# Nanobody substitutions at a ribonuclease H interface

The target is ribonuclease H from leotiomyceta.

Target sequence: MVYSMRIYVDGACRHNGKPWAKGVSACVIKNRNSGYKGWTRLLPLNPRPTNQRTEIDAIILALEQALQRYEELNGYPSLDVLIHSDSRYAVNCMEDWVYKWSSNGWLNTRGEEVVNRDIIQKASGLDDELKELGSVSYVWIPREENGEADGLCNERLDKEEREEREQENNRYTSDDSDDYYY

Starting nanobody: EVQLVESGGGVVQPGGSLRLSCAASGFDLSVFALYWYRQAAGIERELIASIGLLGRTKYADSVKGRFTISRDNSENTMYLQMNSLRAEDTGLYYCVKGQYRLLPRGRKPKVLHWGQGTLVTVSS

Predicted starting complex, target first:
């Protein structure tokens, strides 16, 4: 018995390269005869978010949701998980580069520690765990085929900016009536 | 250097309890699935417990309900609490981490890294 999962992931980072960069990841699980279910997550401010980090975090989110979904299944089926990403970087990390890095002590071709090792190594650990339950594969897709995940990222970032603006306005519009009338 | 060092083994009477520890050094324990294996004399090594990165645990039927695997990532340490011990639990207990590695011809088998083991003896 095989239980198949088709997952679409995306990451987004606003103000990329700045100390105040804000990153989000999203994943969408599509069912054959129904709509979809999606999740989003903000990346921590430290380490600073980047586009690459958001794409790897989106894979982590997908792997976490797949593992949690497995706990809900009856009969202990074998899993067949296919994760779609519009990031060639993220797909290359998961399908190829992590196996070389785990064998060489996480060094790049210049002999330096691999950039984003912390988050990639976490993704690799979850991937290893899920592979005990079946197969996991990663496929690149064009951005125009990833609209649901991309939309969730944008919706989450828009919501966060709106809430920050409202919090900032409340601080400035919080008044001391005595000061204002004097 | 990467090391896994077990401790906490000893001699205990049937019905007793022991808590095994596995200290990791040279690597971050939190990014691996972790395992306890045991080996009785003349028998193949037996996987008895596993714990995933999200805390999912799995147990062999022979120990389910009596043993509890746990991890403390801040201490870089894994544990096995063993309760209601029986003579059949006697053996050498290993902590293990696994990862998939690239081998020649593109094969990606799971590779296990083993500690040296700690001896548990259950005798009346």
């Amino acid at each position: 018995m095989v239980y198949s999962m088709r997952i679409y992931v995306d990451g987004a980072c606003r103000h990329n390269g700045k100390p105040w960069a804000k990153g989000v990841s999203a994943c969408v699980i599509k069912n054959r005869n129904s709509g979809y279910k999606g999740w989003t997550r903000l990346l921590p401010l430290n380490p600073r978010p980047t586009n690459q980090r958001t794409e790897i975090d989106a894979i982590i989110l997908a792997l976490e949701q797949a593992l949690q979904r497995y706990e809900e299944l009856n009969g202990y089926p074998s899993l067949d998980v296919l994760i779609h990403s519009d990031s060639r970087y993220a797909v290359n990390c998961m399908e190829d580069w992590v196996y070389k890095w785990s064998s060489n002590g996480w060094l790049n071709t210049r002999g330096e520690e691999v950039v984003n090792r912390d988050i990639i190594q976490k993704a690799s650990g979850l991937d290893d765990e899920l592979k005990e339950l079946g197969s996991v594969s990663y496929v690149w897709i064009p951005r125009e085929e990833n609209g649901e995940a991309d939309g969730l990222c944008n919706e989450r970032l828009d919501k966060e900016e709106r809430e920050e603006r409202e919090q900032e306005n409340n601080r400035y519009t919080s008044d001391d009536s005595d000061d204002y009338y004097y | 250097e990467v090391q896994l060092v077990e401790s906490g083994g000893g001699v205990v009477q049937p019905g007793g309890s022991l808590r095994l520890s596995c200290a990791a050094s040279g690597f971050d324990l939190s990014v691996f699935a972790l395992y306890w294996y045991r080996q009785a004399a003349g028998i193949e090594r037996e996987l008895i417990a596993s714990i995933g990165l999200l805390g999912r645990t799995k147990y062999a039927d022979s120990v389910k309900g009596r043993f509890t695997i746990s991890r403390d990532n801040s201490e870089n340490t894994m544990y096995l609490q063993m309760n209601s011990l029986r003579a059949e639990d006697t053996g050498l207990y290993y902590c293990v981490k696994g990862q998939y590695r690239l081998l020649p011809r593109g094969r990606k088998p799971k590779v296990l890294h083993w500690g040296q083991g700690t001896l548990v003896t259950v005798s009346s």

Every structure and every effect on binding described here comes from computation, not experiment.

## CDR1 and the start of CDR3

Step 1. Upon Val31Leu/Gln99His in the nanobody, the complex is predicted to form far less readily. Val31, in CDR1, rests against target Gln121, while Gln99, in CDR3, only grazes target Ser102 and Asp128. The variant cannot be placed reliably on the target, so there are no new contacts to read. Either bulkier side chain might fit poorly, but a paired change cannot tell us which. The starting nanobody remains the working design.

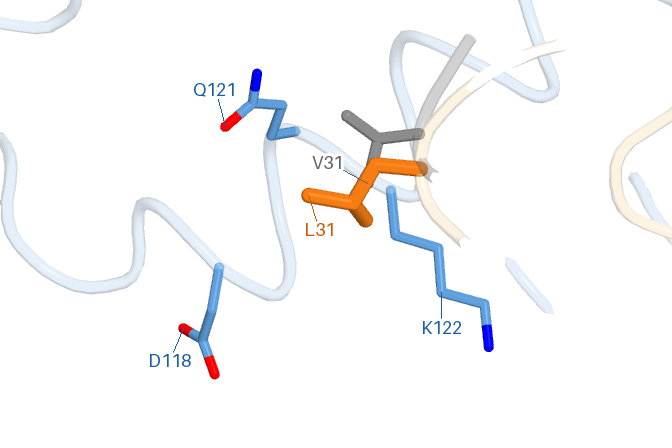
Val31Leu beside target Asp118, Gln121 and Lys122, with the old side chain gray, the new one orange and target residues blue. Throughout, dashed lines are the polar contacts of just the one model drawn; a bond that most other predictions lack is treated as absent in the text.

Step 2. The Arg101Ile variant outperforms the working design in predicted binding. The CDR3 arginine brushes target Tyr99, Ser102 and Ser103, whereas isoleucine makes no lasting contact. The contacts do not explain the gain, though a long, charged side chain at the rim may cost more than it contributes. Arg101Ile is carried forward.

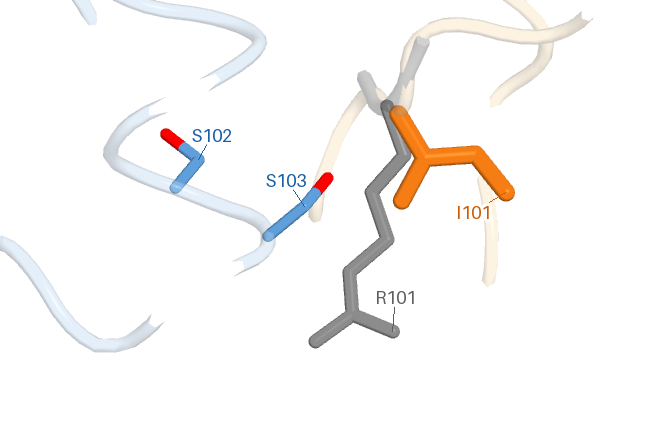
Arg101Ile with target Ser102 and Ser103.

Step 3. Under Phe32Tyr, computed affinity goes down sharply. Phe32 in CDR1 makes only glancing contact with target Gln121, yet adding a hydroxyl leaves no trustworthy binding arrangement. Perhaps the ring supports the loop in a space that cannot take a polar group. Phe32 stays.

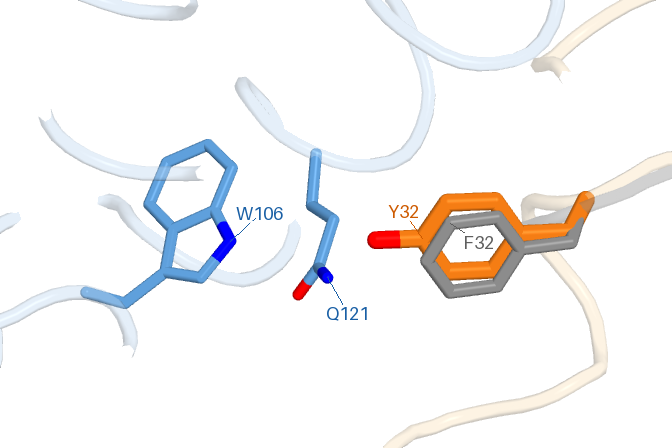
Phe32Tyr, laid onto the working design's pose, with target Trp106 and Gln121.

## CDR2 against the target helices

Step 4. In the Phe32His/Leu54His variant, the modelled interaction is greatly weakened. Leu54 in CDR2 nestles against target Glu64, Leu67 and Leu126, and the variant has no dependable pose. The target leucines offer a greasy surface that probably suits leucine better than polar histidine. However, binder position 32 has already proved sensitive, so either substitution could be responsible. Neither is kept.

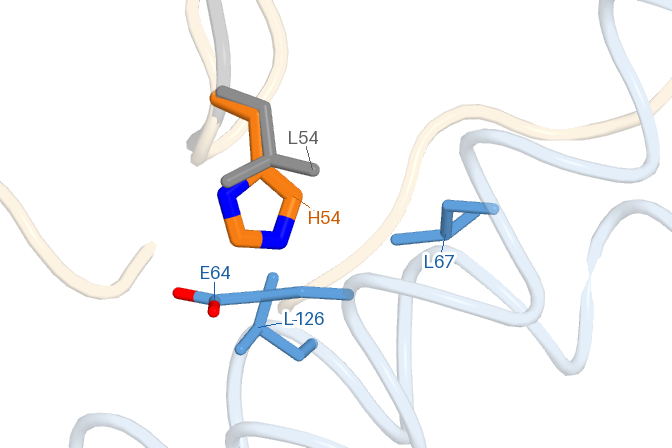
Leu54His, overlaid on the working design's pose, with target Glu64, Leu67 and Leu126.

Step 5. Leu54Glu/Arg56Asn is expected to weaken the complex severely. Arg56 in CDR2 forms a salt bridge with target Glu71, which neutral asparagine cannot reproduce. Glutamate at binder position 54 would also bring a negative charge up to the target leucines and Glu64. Both are plausible reasons why no convincing complex emerges, and the pair is dropped.

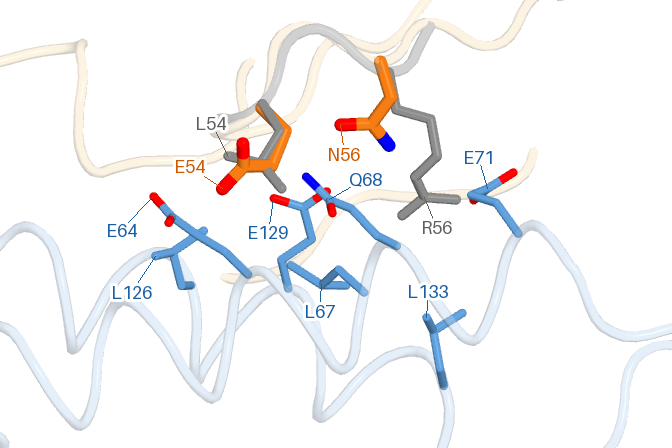
Leu54Glu/Arg56Asn on the working design's pose, with target residues including Glu64, Leu67, Glu71 and Leu126.

Step 6. Upon Leu53Val/Lys108His, the complex is predicted to form less readily. Like leucine, Val53 lies against target Gly125 and Leu126 and keeps a backbone hydrogen bond to target Glu129. In CDR3, His108 leans on target Tyr99 as lysine does. With the same partners throughout, the cause is unclear, although the shorter valine may fill the space over the glycine less well. The working design is unchanged.

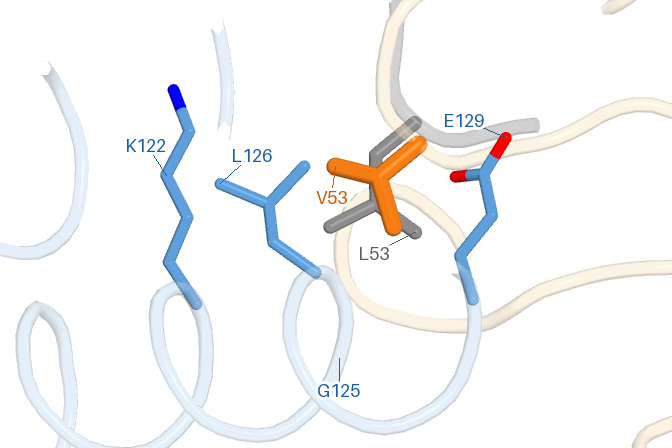
Leu53Val with target Lys122, Gly125, Leu126 and Glu129.

## The middle of CDR3

Step 7. The Leu102Arg variant underperforms the working design in modelled binding. Both side chains lie against target Tyr99, so the contact survives but its character changes. An aromatic ring can accommodate either, but here a compact hydrocarbon seems preferable to a flexible side chain whose charge is costly to shield from water. Leu102 is retained.

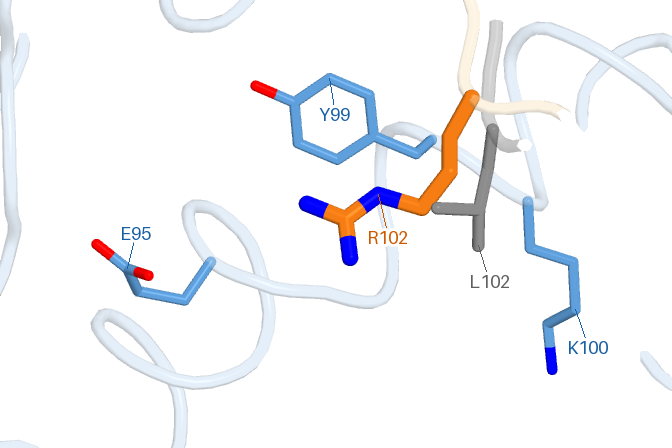
Leu102Arg with target Glu95, Tyr99 and Lys100.

Step 8. Under Tyr100Asn, predicted affinity falls steeply. The binder's Tyr100 sits against target Asp128 and hydrogen-bonds to target Glu132; with asparagine, the nanobody's placement becomes uncertain. Asparagine can form hydrogen bonds too, but probably lacks the reach and broad surface of the ring. The substitution is discarded.

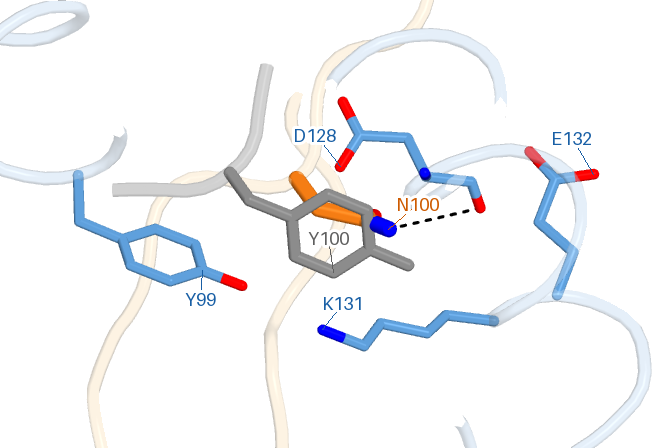
Tyr100Asn with target Tyr99, Asp128, Lys131 and Glu132.

Step 9. In the Tyr100Ser variant, the computed interaction is much weaker, again without a reliable pose. Serine keeps a hydroxyl but holds it close to the backbone, presumably too far from target Glu132. Together with step 8, this suggests that polarity alone is insufficient and that the ring's size matters. Tyr100 stays.

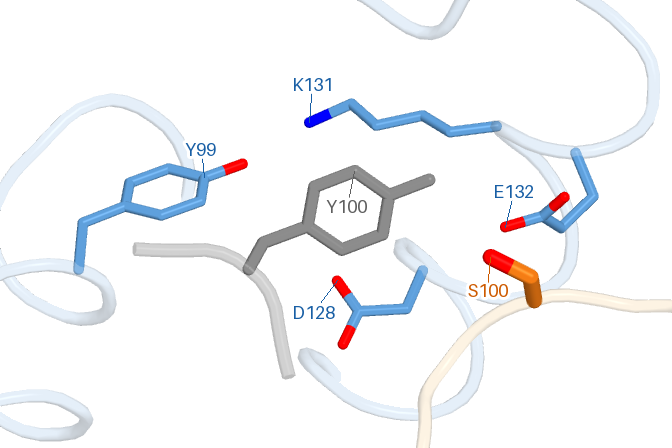
Tyr100Ser, superimposed on the working design's pose, with target Tyr99, Asp128, Lys131 and Glu132.

## Along the target helix from Gln121 to Glu132

Step 10. Val31Asn/Leu53Lys is expected to weaken the complex greatly. Val31 lies against target Gln121 and Lys122, and Leu53 covers target Gly125 and Leu126. Both substitutions put polar groups where nonpolar side chains meet the helix, and the variant finds no credible fit. Burying those groups is probably costly, though their effects cannot be separated. Neither is adopted.

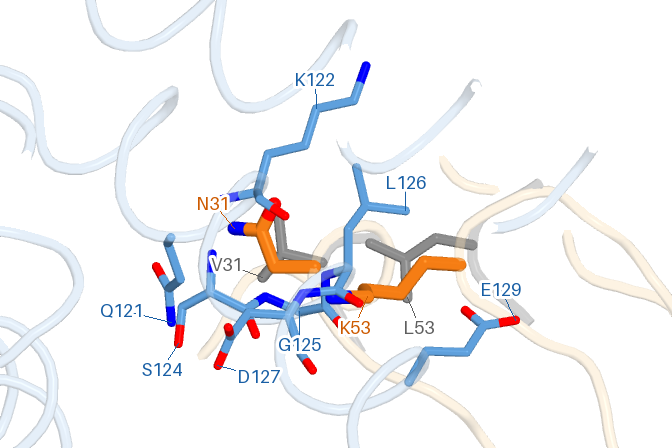
Val31Asn/Leu53Lys on the working design's pose, with target residues including Gln121, Lys122, Gly125 and Leu126.

Step 11. Upon Ala33Leu/Pro109Glu, the complex is predicted to form far more readily. Ala33 in CDR1 has no stable contact, but leucine reaches target Asp128, Glu129 and Glu132. Acidic residues have carbon atoms between backbone and charge, and a leucine can rest against these.

Binder position 109 makes no lasting contact before or after. The new packing is therefore the likelier explanation, although an effect of Glu109 on CDR3's shape cannot be excluded. Both substitutions enter the working design, in which Lys108 now lies near the like charge of target Lys131.

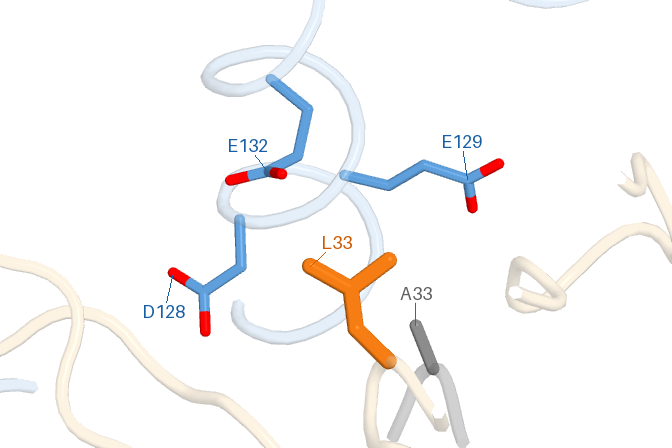
Ala33Leu with target Asp128, Glu129 and Glu132.

Step 12. The Lys108His/Lys110Asn variant outperforms the working design in predicted binding. His108 keeps the contact with target Tyr99, adds a hydrogen bond to it and settles against target Lys131, plausibly relieving the repulsion between lysines. Asn110 trades a salt bridge with target Glu132 for a hydrogen bond, and the binder's Tyr100 now also rests on that glutamate.

Lys108His was part of the losing pair in step 6, so its value may depend on its surroundings, and neither substitution earns sole credit. Both are carried forward.

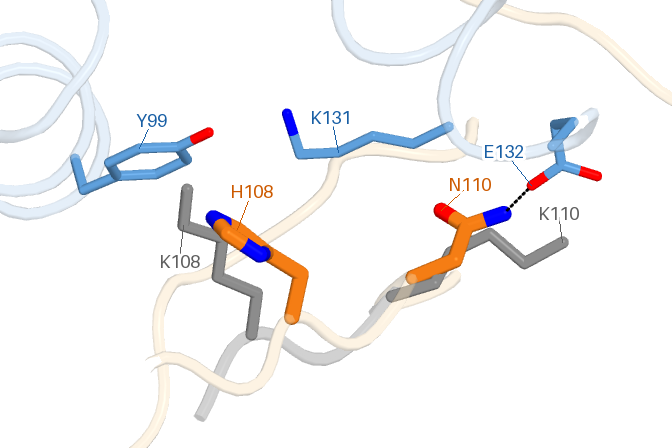
Lys108His/Lys110Asn with target Tyr99, Lys131 and Glu132.

Step 13. Under Leu33Ala/Gln99His, modelled affinity goes down. Alanine gives up the packing against target Asp128, Glu129 and Glu132. The binder's Gln99, which by now hydrogen-bonds to target Ser102, becomes a histidine that merely skims that serine and target Asp128. Either loss could account for the decline, and Leu33 and Gln99 both stay.

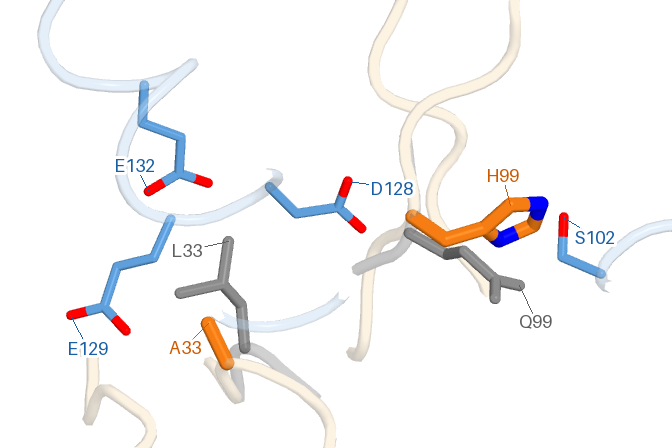
Leu33Ala/Gln99His with target Ser102, Asp128, Glu129 and Glu132.

Step 14. In the Tyr35Asn/Asn110Asp variant, the predicted interaction is severely weakened. Both original residues meet target Glu132, Tyr35 lightly and Asn110 through a hydrogen bond, and the variant has no well-defined pose. Aspartate would replace a hydrogen-bond donor with a negative charge facing another, a likely penalty. Losing the Tyr35 ring may also disturb the nanobody itself. The pair is set aside.

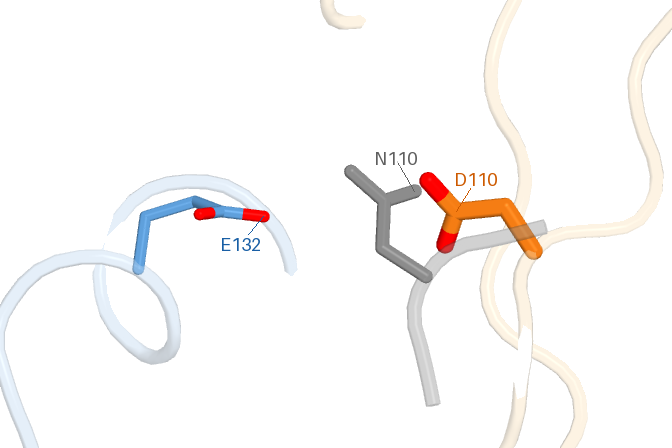
Asn110Asp with target Glu132.

## CDR2 near target Glu64 and Glu71

Step 15. Leu54Lys/Arg56Phe is expected to weaken the complex greatly, and no reliable binding geometry results. Lysine might seem a partner for target Glu64, but it would also sit against target Leu67 and Leu126. Phenylalanine could in principle replace arginine's packing on target Tyr70, but not its salt bridge with target Glu71. The swap probably mismatches both sites and is not kept.

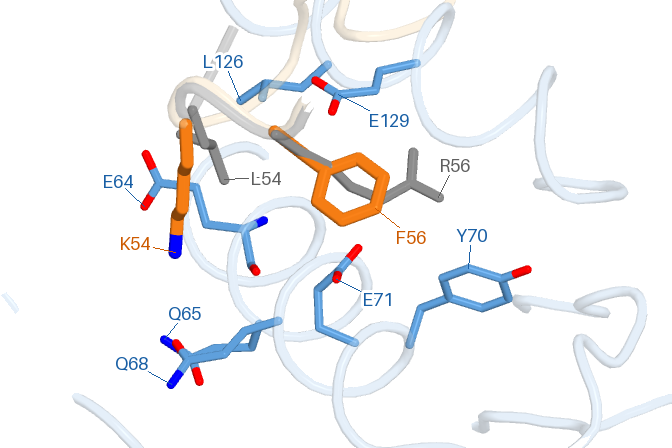
Leu54Lys/Arg56Phe on the working design's pose, with target residues including Glu64, Tyr70, Glu71 and Leu126.

## The whole interface

The best design is the one from step 12, carrying Ala33Leu/Arg101Ile/Lys108His/Pro109Glu/Lys110Asn. Its predicted binding is far better than the starting nanobody's, and its interface is modelled with confidence.

Final nanobody: EVQLVESGGGVVQPGGSLRLSCAASGFDLSVFLLYWYRQAAGIERELIASIGLLGRTKYADSVKGRFTISRDNSENTMYLQMNSLRAEDTGLYYCVKGQYILLPRGRHENVLHWGQGTLVTVSS

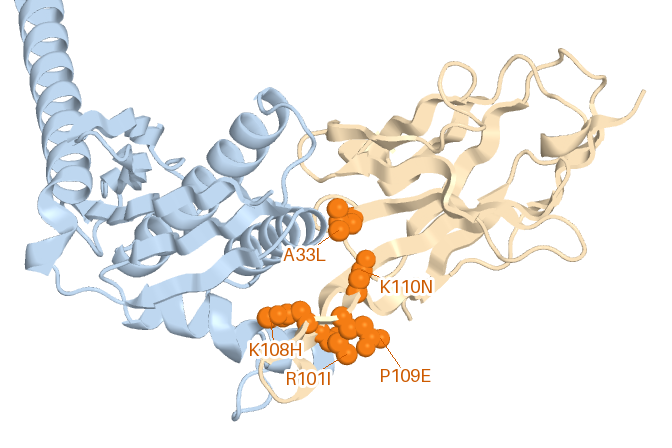
The final complex, with the target pale blue, the binder pale orange and side chains that differ from the start as orange spheres.

The predictions favor nonpolar side chains along the target's helices: Val31 against target Gln121 and Lys122, Leu53 over target Gly125 and Leu126, Leu54 on target Leu67 and Leu126, and Leu33 reaching target Asp128, Glu129 and Glu132. Leu102 supplies similar packing on target Tyr99.

Around these, they favor well-matched polar partners. Tyr100 provides both a broad ring and a hydrogen bond to target Glu132, and Arg56 pairs with target Glu71. Gln99, His108 and Asn110 hydrogen-bond to target Ser102, Tyr99 and Glu132, respectively.

Single substitutions in the binder argue against small polar residues at 100, arginine at 101 or 102, and tyrosine in place of Phe32. Paired substitutions suggest, less directly, avoiding polar or charged residues at 31, 53 and 54, loss of the positive charge at 56, histidine at 99, and an acid at 110 facing target Glu132.